Target, the Ig-like V-type domain of human CEACAM7: TNIDVVPFNVAEGKEVLLVVHNESQNLYGYNWYKGERVHANYRIIGYVKNISQENAPGPAHNGRETIYPNGTLLIQNVTHNDAGIYTLHVIKENLVNEEVTRQFYVF

Starting binder, a 117-residue nanobody: QLQLVESGGGLVQAGGSLRLSCTASGSTYLWGWFRQGPGKEREFVAVIDSDGSFRWYVDSVKGRFTISRDNAKNTLYLQMNSLKSEDTAVYYCAALSKPDPSGRRYWGKGTRVTVSS

The predicted pose of the binder on its target:
């Protein structure tokens, strides 16, 4: 799984996309976490890839984050506190978990 | 060494309900249920993540089964409603202990569910 950050340096008040490129079959969904250390309290939002295709907001969700069916994360109205590392988990069949990290900066 | 112990299996009439439990000796990240019916390969049933917000079900049980977890008791549940004969299987609890590559998958020994007509 690859993630492109658009833009890598985002102006305060603007938006950033963490664009997910995944070619895997039989994946169950995605969880996004703030930070490098993955912890339940830092989960922002997940996407459940099923017939209902449900969003799963987490404890770190504050209403500015949108997840797309391919796992892409949009953060709107970015603040300086949003800068830093983000971790994606791609949840696959047989309890397989793929972990990818990226970061962006805010000016 | 994560230990997983299932319970709650038994004989139930079609259309009935049954609740399975799985206790864990430690914390889990992804936690789920699999089943193996007579003459079939083991199949995925449902999974839940550490805070319970991510839940996924195989299509054949969606709307009838509900996965949940109680982290204070280190216990996973599967509420099975509107049971059908094709739900007859040995049900296995399985867990991924940690999200990173050091996490290991653990399996319980299974609990038998038989759904009679």
């Amino acid at each position: 799984t690859n993630i492109d950050v658009v833009p890598f340096n985002v102006a305060e008040g603007k938006e950033v996309l963490l664009v997910v490129h995944n070619e895997s079959q039989n994946l169950y969904g995605y969880n996004w976490y703030k930070g490098e250390r993955v912890h339940a309290n830092y989960r922002i939002i997940g996407y459940v890839k099923n017939i209902s295709q449900e969003n799963a907001p987490g404890p770190a969700h504050n209403g500015r984050e949108t997840i797309y069916p391919n796992g892409t994360l949009l953060i709107q109205n970015v603040t300086h506190n949003d800068a830093g590392i983000y971790t994606l988990h791609v949840i696959k069949e047989n309890l397989v978990n793929e972990e990818v990290t990226r970061q962006f900066y805010v000016f | 060494q994560l230990q997983l112990v299932e319970s709650g299996g038994g004989l139930v009439q079609a259309g009935g309900s049954l609740r399975l439990s799985c206790t864990a000796s430690g914390s889990t990240y992804l936690w789920g249920w699999f089943r193996q019916g007579p003459g079939k390969e083991r199949e995925f049933v449902a999974v839940i993540d550490s805070d319970g917000s991510f839940r996924w079900y195989v299509d054949s049980v969606k709307g009838r089964f509900t996965i949940s977890r109680d982290n204070a008791k280190n216990t996973l549940y599967l509420q099975m409603n509107s049971l059908k004969s094709e739900d007859t299987a040995v049900y296995y609890c399985a867990a991924l202990s940690k999200p990173d590559p050091s996490g290991r998958r653990y399996w319980g020994k299974g609990t038998r569910v038989t759904v009679s007509s």

The site spanned strands and neighbouring loops of the target, where Y28, V48, I91 and L95 offered a largely nonpolar surface beside the polar N31, R43 and H89. Numbering is sequential along each chain and follows no antibody scheme. All structures and binding changes were computed, not measured in the lab. Each candidate was made by mutating the running best, initially the starting binder.

## Candidate 1

Binder F54→W enlarged a ring lying against target Y28, G29, V48 and I91, and A95→V altered a residue grazing target L95. Predicted engagement faded. The complex could not be modelled reliably, leaving crowding by the larger side chains as only a possibility.

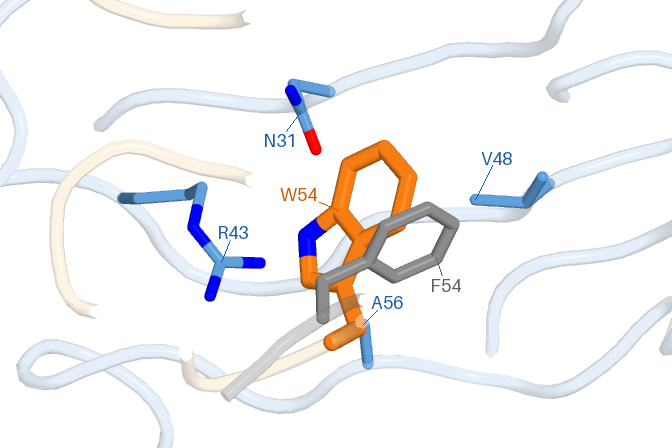
F54→W near target N31, R43, V48 and A56 (blue), with the old side chain gray, the new one orange and the old binder laid onto the new pose. Throughout, dashed lines are the polar contacts of just the one model drawn; some don't hold up in repeat predictions, and the text doesn't count them.

## Candidate 2

Binder L30→W and F54→Y changed two residues touching target I91, with L30 also reaching target L95. Relative to the running best, computed binding deteriorated. No dependable pose emerged; the added bulk or hydroxyl may have suited this nonpolar patch poorly.

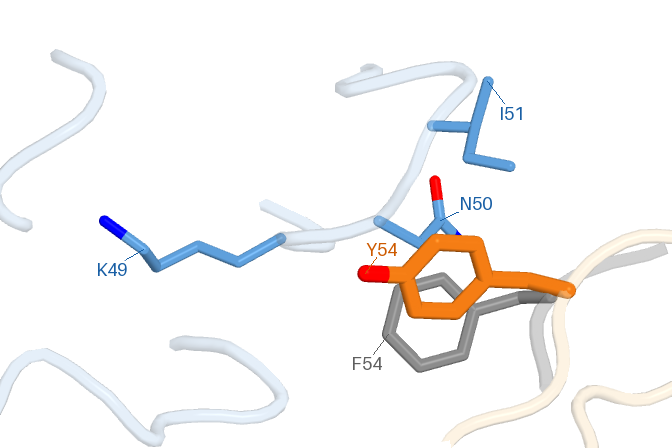
F54→Y near target K49, N50 and I51, with the old binder overlaid on the new pose.

## Candidate 3

Binder P99→T replaced a proline contacting target V38, H89 and N97, and R105→L removed an arginine that touched target L95 and hydrogen-bonded to the target N94 backbone. Binding was expected to diminish. The new placement was uncertain, but a leucine side chain cannot supply that hydrogen bond.

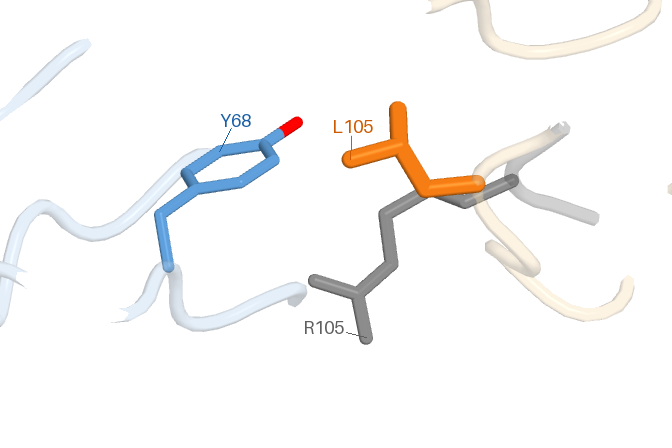
R105→L near target Y68, with the old binder overlaid on the new pose.

## Candidate 4

Binder Y29→D removed a ring that hydrogen-bonded to target H89 and touched target N97, while F54→I removed the ring against target V48 and I91. Predicted engagement remained about steady, and neither mutation was kept. Without a trustworthy pose, this tolerance went unexplained.

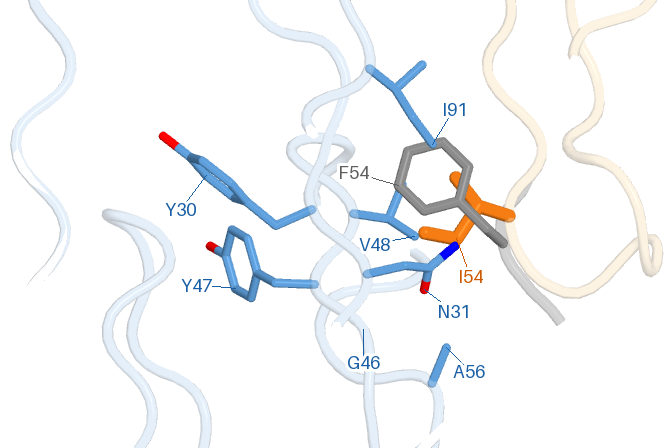
F54→I among target N31, Y47, V48 and I91.

## Candidate 5

Binder W56→D replaced an indole resting on target Y28, K49 and N50, and P99→F replaced the proline beside target V38 and H89. Modelled binding fell below that of the running best. The new contacts were unresolved; lost aromatic surface or an altered loop shape could have contributed.

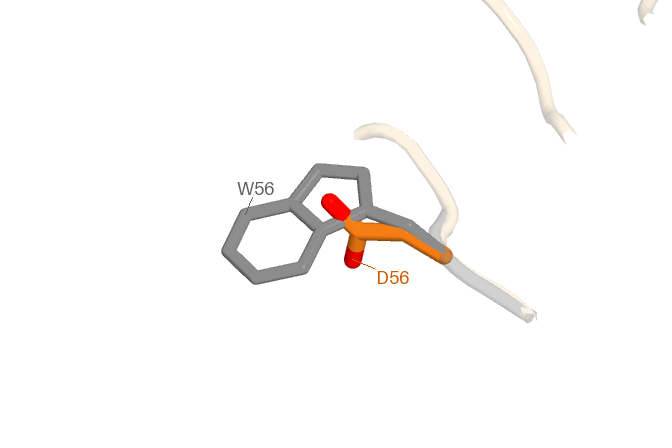
W56→D, with the old binder overlaid on the new pose and no target residue close enough to draw.

## Candidate 6

Binder F54→H, R55→I and R105→Y were combined. F54 had pressed against target V48, R55 had only brushed it, and R105 had bonded to the target N94 backbone. Weaker binding was expected. No reliable arrangement was found, though a more polar ring at 54 might have matched its hydrophobic surroundings less well.

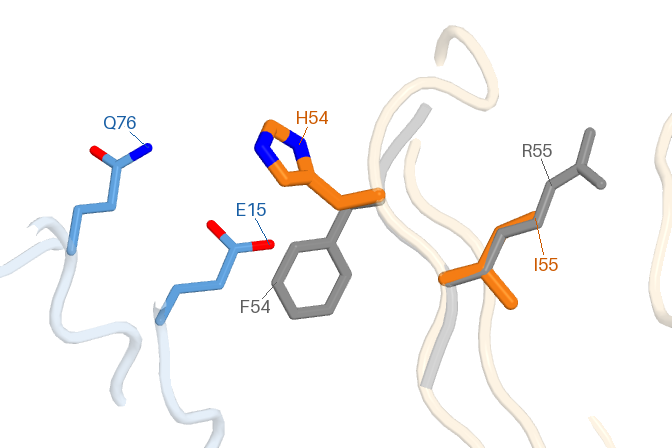
F54→H and R55→I with target E15 and Q76, the old binder overlaid on the new pose.

## Candidate 7

Binder W56→Y reduced the aromatic group against target Y28, K49 and N50, and P99→S replaced the proline at target V38 and H89. Computed engagement held roughly level, so the running best stood. The geometry was uncertain, but the result suggested that neither original side chain was indispensable.

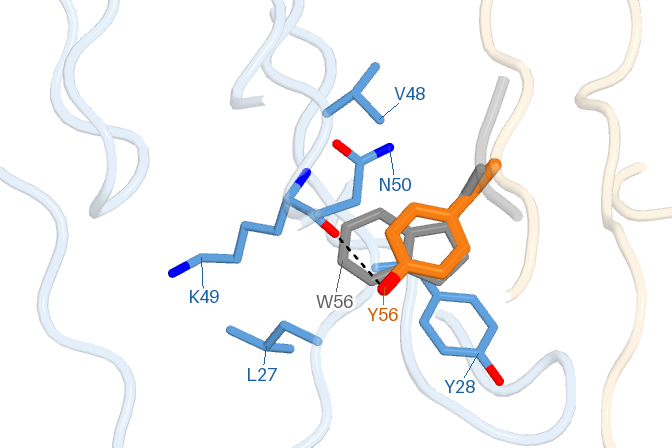
W56→Y beside target Y28, V48, K49 and N50.

## Candidate 8

Binder Y29→H shortened a side chain touching target H89 and N97, and L30→V shortened one touching target I91 and L95. Against the running best, predicted binding deteriorated. The smaller residues may have fallen short of their partners, although no firm pose supported this reading.

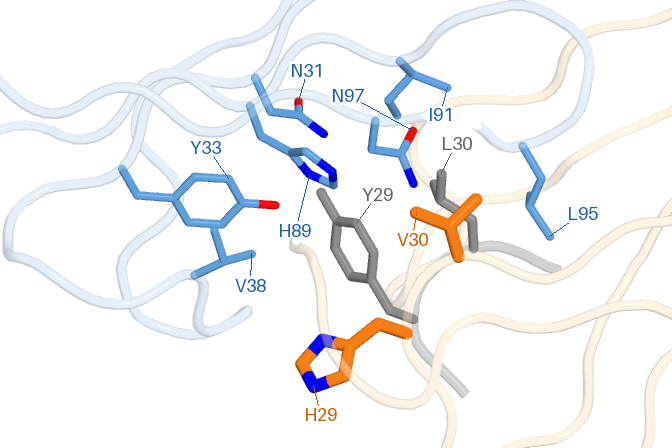
Y29→H and L30→V near target H89, I91, L95 and N97.

## Candidate 9

Binder V47→M, S50→L and S53→Y all added bulk. V47 had contacted target Y28 and L95, S50 had grazed target A40, and S53 had hydrogen-bonded to target R43. Expected binding was essentially unaltered, and the mutations were dropped.

Binder M47 additionally reached target I91, L50 met target H39 and A40, and Y53 leaned on target R43 without the hydrogen bond. These gains may have been offset as binder L30 left target L95 and binder F54 left target Y28 and G29.

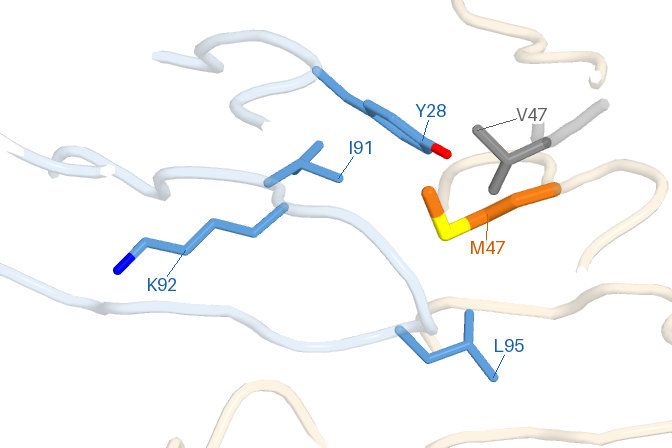
V47→M beside target Y28, I91, K92 and L95.

## Candidate 10

Binder L30→V trimmed the residue against target I91 and L95, and W56→Q removed the rings against target Y28, K49 and N50. Modelled engagement weakened. The binder could not be placed with confidence, but reduced hydrophobic contact was a plausible cause.

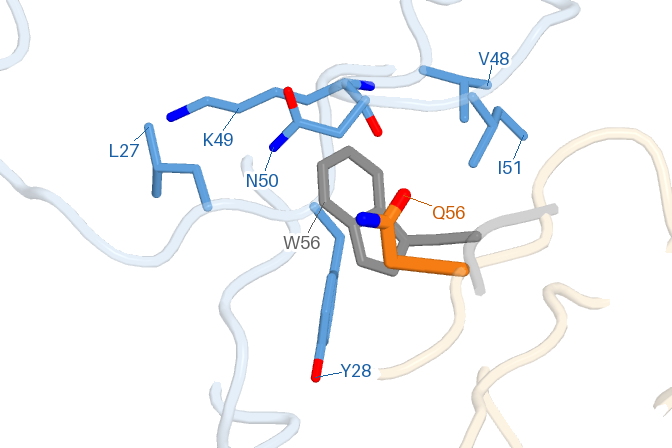
W56→Q near target Y28, K49, N50 and I51.

## Candidate 11

Binder F54→L changed the ring against target Y28, G29, V48 and I91, and W56→Y changed its neighbour against target Y28, K49 and N50. Predicted binding improved, and this candidate became the running best.

Binder Y56 retained the tryptophan's partners, while L54 lost target Y28 and kept the rest. Smaller side chains may have settled together more easily, but the contacts did not explain the gain or single out either mutation.

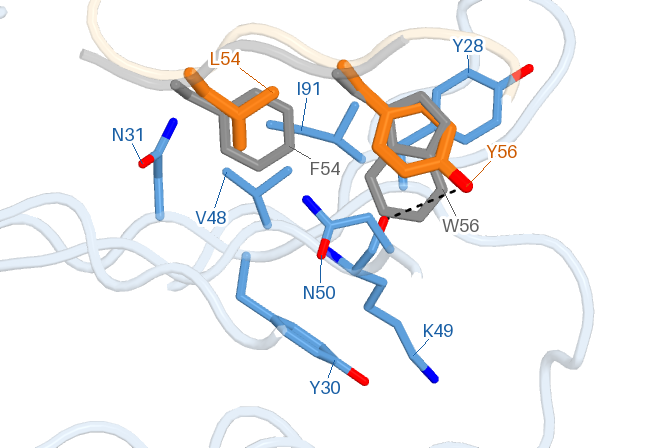
F54→L and W56→Y against target Y28, V48, K49, N50 and I91.

## Candidate 12

Binder S53→G removed a serine hydrogen-bonded to target R43, and P101→R replaced a proline with no lasting target contact. Binding was expected to improve, and both mutations were carried forward.

Binder G53 only skimmed target R43, V48 and A56, and R101 found no stable partner. Binder D51, however, now lay against target R43, its salt-bridge partner. Glycine's backbone freedom may have allowed that fit, though a contribution from R101 could not be excluded.

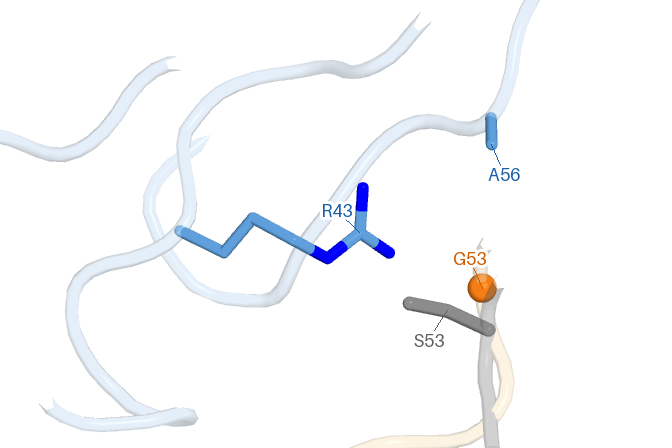
S53→G near target R43 and A56.

## Candidate 13

Binder S50→A, L54→F and P99→Y came together. S50 had lightly touched target Y33 and A40, L54 had contacted target G29, V48 and I91, and P99 had met target V38, H89 and N97. Predicted engagement intensified greatly, making this the running best.

The restored binder F54 added target Y28 and N31 to the leucine's partners, and binder D49 gained a salt bridge to target R43. Binder A50 grazed target A40, while Y99 made no persistent contact. Binder L30 exchanged target L95 for N97, and binder V47 lost target Y28. The broad ring and additional charge pairing plausibly helped, but no mutation was tested alone.

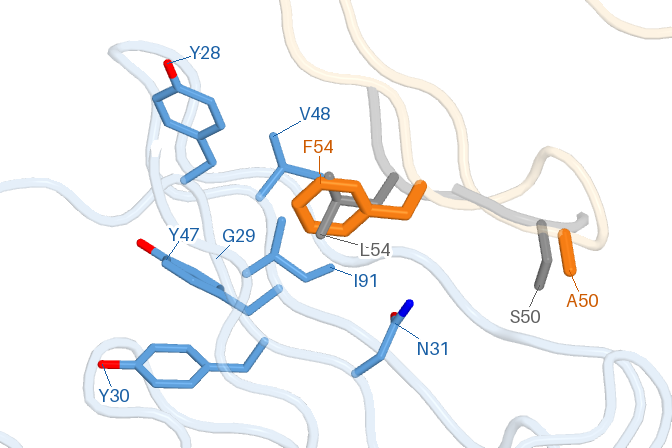
L54→F and S50→A with target Y28, G29, N31, V48 and I91.

## Candidate 14

Binder A50→G removed a methyl group near target A40, and F54→L removed the ring spanning target Y28, G29, N31, V48 and I91. Relative to the running best, computed binding deteriorated sharply.

Binder L54 held only target V48 and I91, and binder D51 lost target A40. Reduced coverage or a looser loop could have been responsible. Leucine had accompanied a predicted gain in candidate 11, so its effect may have depended on the surrounding residues.

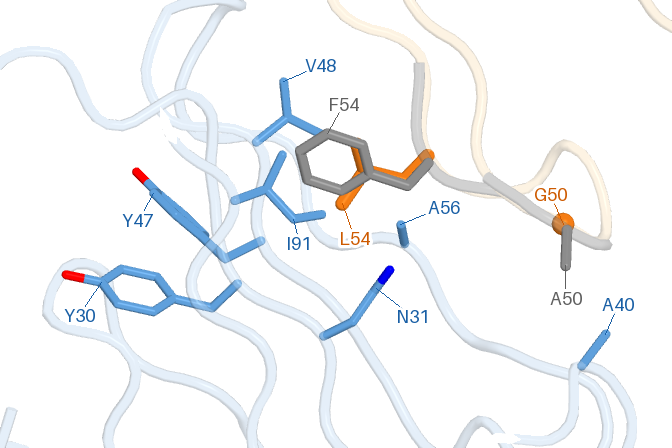
F54→L and A50→G with target N31, A40, V48 and I91.

## Candidate 15

Binder F54→L, affecting the same ring, was joined by R55→I and Y99→G. R55 had marginal contact with target V48, and Y99 had no steady partner. Expected binding was greatly diminished. The pose was unreliable; loss of the ring and added flexibility at 99 were both possible causes.

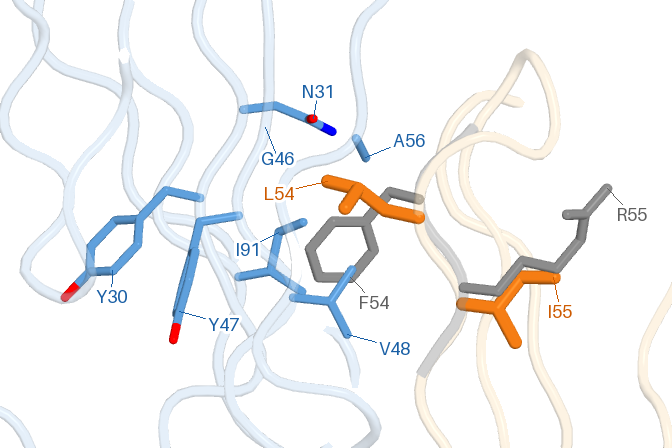
F54→L and R55→I near target N31, Y47, V48 and I91.

## Candidate 16

Binder Y56→I replaced the ring against target Y28 and N50, and A94→L enlarged a residue just reaching target L95. Modelled engagement faded markedly.

Binder I56 kept target Y28 but traded N50 for V48 and I51, while binder L94 pressed against target L95. Binder L30 lost target I91 and N97, and binder D49 lost its hydrogen bond to target N31. The new hydrophobic contacts appeared to come at the expense of the existing fit.

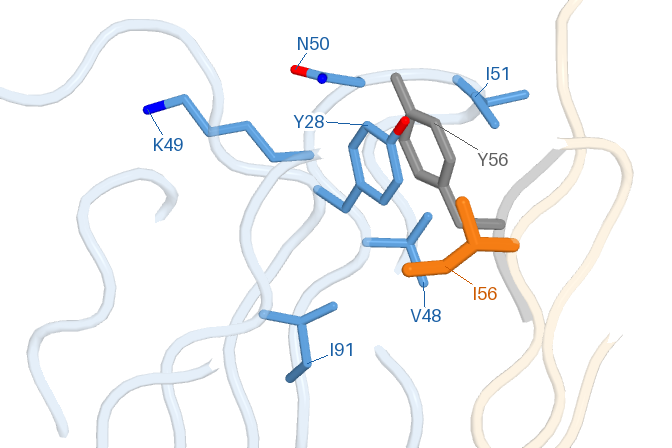
Y56→I among target Y28, V48, N50 and I51.

## Candidate 17

Binder A50→G, F54→I and L96→T changed a slight contact with target A40, the ring between target Y28 and I91, and a slight contact with target L95 and N97, respectively. Predicted binding dropped far below that of the running best.

Binder I54 touched target N31, G46, Y47, V48 and I91 but missed Y28 and G29. Binder G50 and T96 stayed peripheral, and D51 again lost target A40. As in candidate 14, a new hydrogen bond from binder Y29 to target N31 apparently failed to compensate.

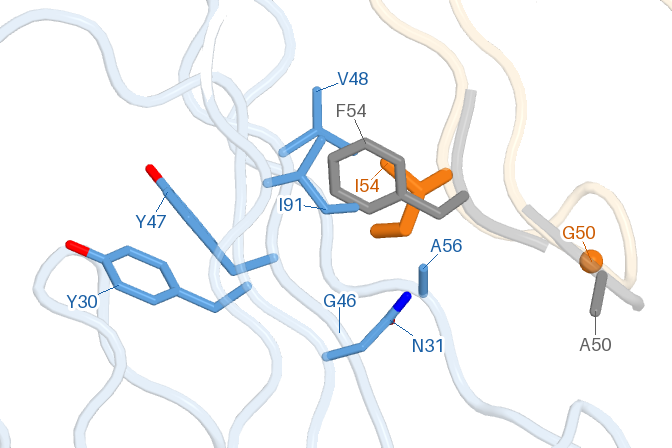
F54→I and A50→G with target N31, G46, Y47, V48 and I91.

## Candidate 18

Binder D49→L and D51→W removed both carboxylates paired with target R43. D49 had also hydrogen-bonded to target N31, and D51 had touched target A40 and P59. Much weaker binding was expected. No credible pose resulted, but neither replacement can form a salt bridge, making lost charge complementarity a likely reason.

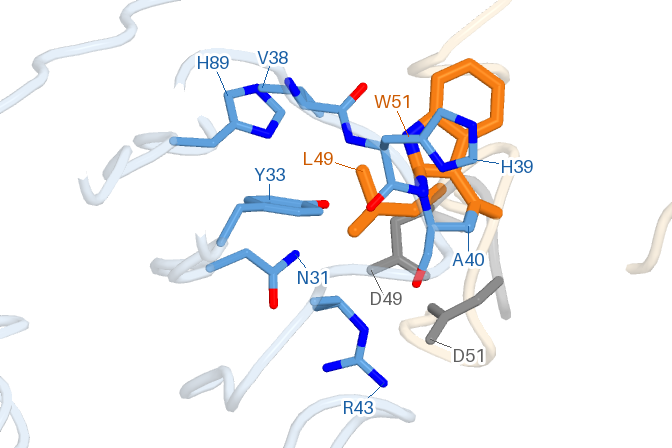
D49→L and D51→W near target N31, Y33, A40 and R43.

## Candidate 19

Binder A50→W, L96→T and R104→F altered the margins of the interface. A50 had brushed target A40, L96 had brushed target L95 and N97, and R104 had no consistent partner. Computed engagement fell steeply. The contacts could not be established, though tryptophan may have been too large to sit between binder D49 and D51.

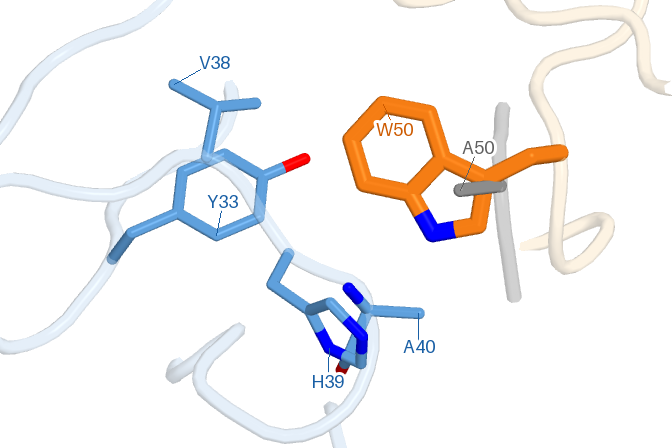
A50→W near target Y33, V38, H39 and A40.

## Overall best and target preferences

Candidate 13 was the overall best, with far stronger predicted binding than the start. It carried S50→A, S53→G, W56→Y, P99→Y and P101→R, and position 54 had returned to phenylalanine.

Final binder: QLQLVESGGGLVQAGGSLRLSCTASGSTYLWGWFRQGPGKEREFVAVIDADGGFRYYVDSVKGRFTISRDNAKNTLYLQMNSLKSEDTAVYYCAALSKYDRSGRRYWGKGTRVTVSS

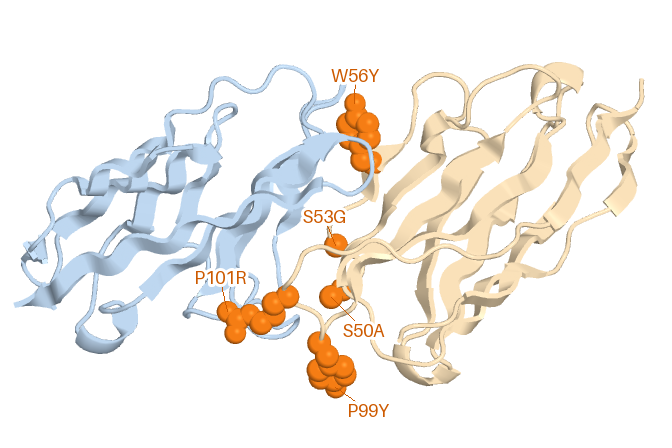
The final complex, with the target pale blue, the binder pale orange and side chains differing from the start as orange spheres.

The predictions favored aromatic side chains over the target's strands: binder F54 across target Y28, G29, N31, V48 and I91, with binder Y56 and F44 also against target Y28. Beside them, they favored acidic binder D49 and D51 paired with target R43, and small residues at binder positions 50 and 53. The modelled interface was completed by binder Y29 on target H89, hydrophobic binder L30 on target I91 and N97, and binder F34 and R105 at the target N94–L95 loop, where the arginine donated a hydrogen bond to the backbone.

Because mutations always came in groups, these preferences remained inferences. In the final background, the predictions disfavored combinations that made binder 54 or 56 aliphatic, put glycine or tryptophan in place of A50, or replaced the two aspartates with hydrophobic residues.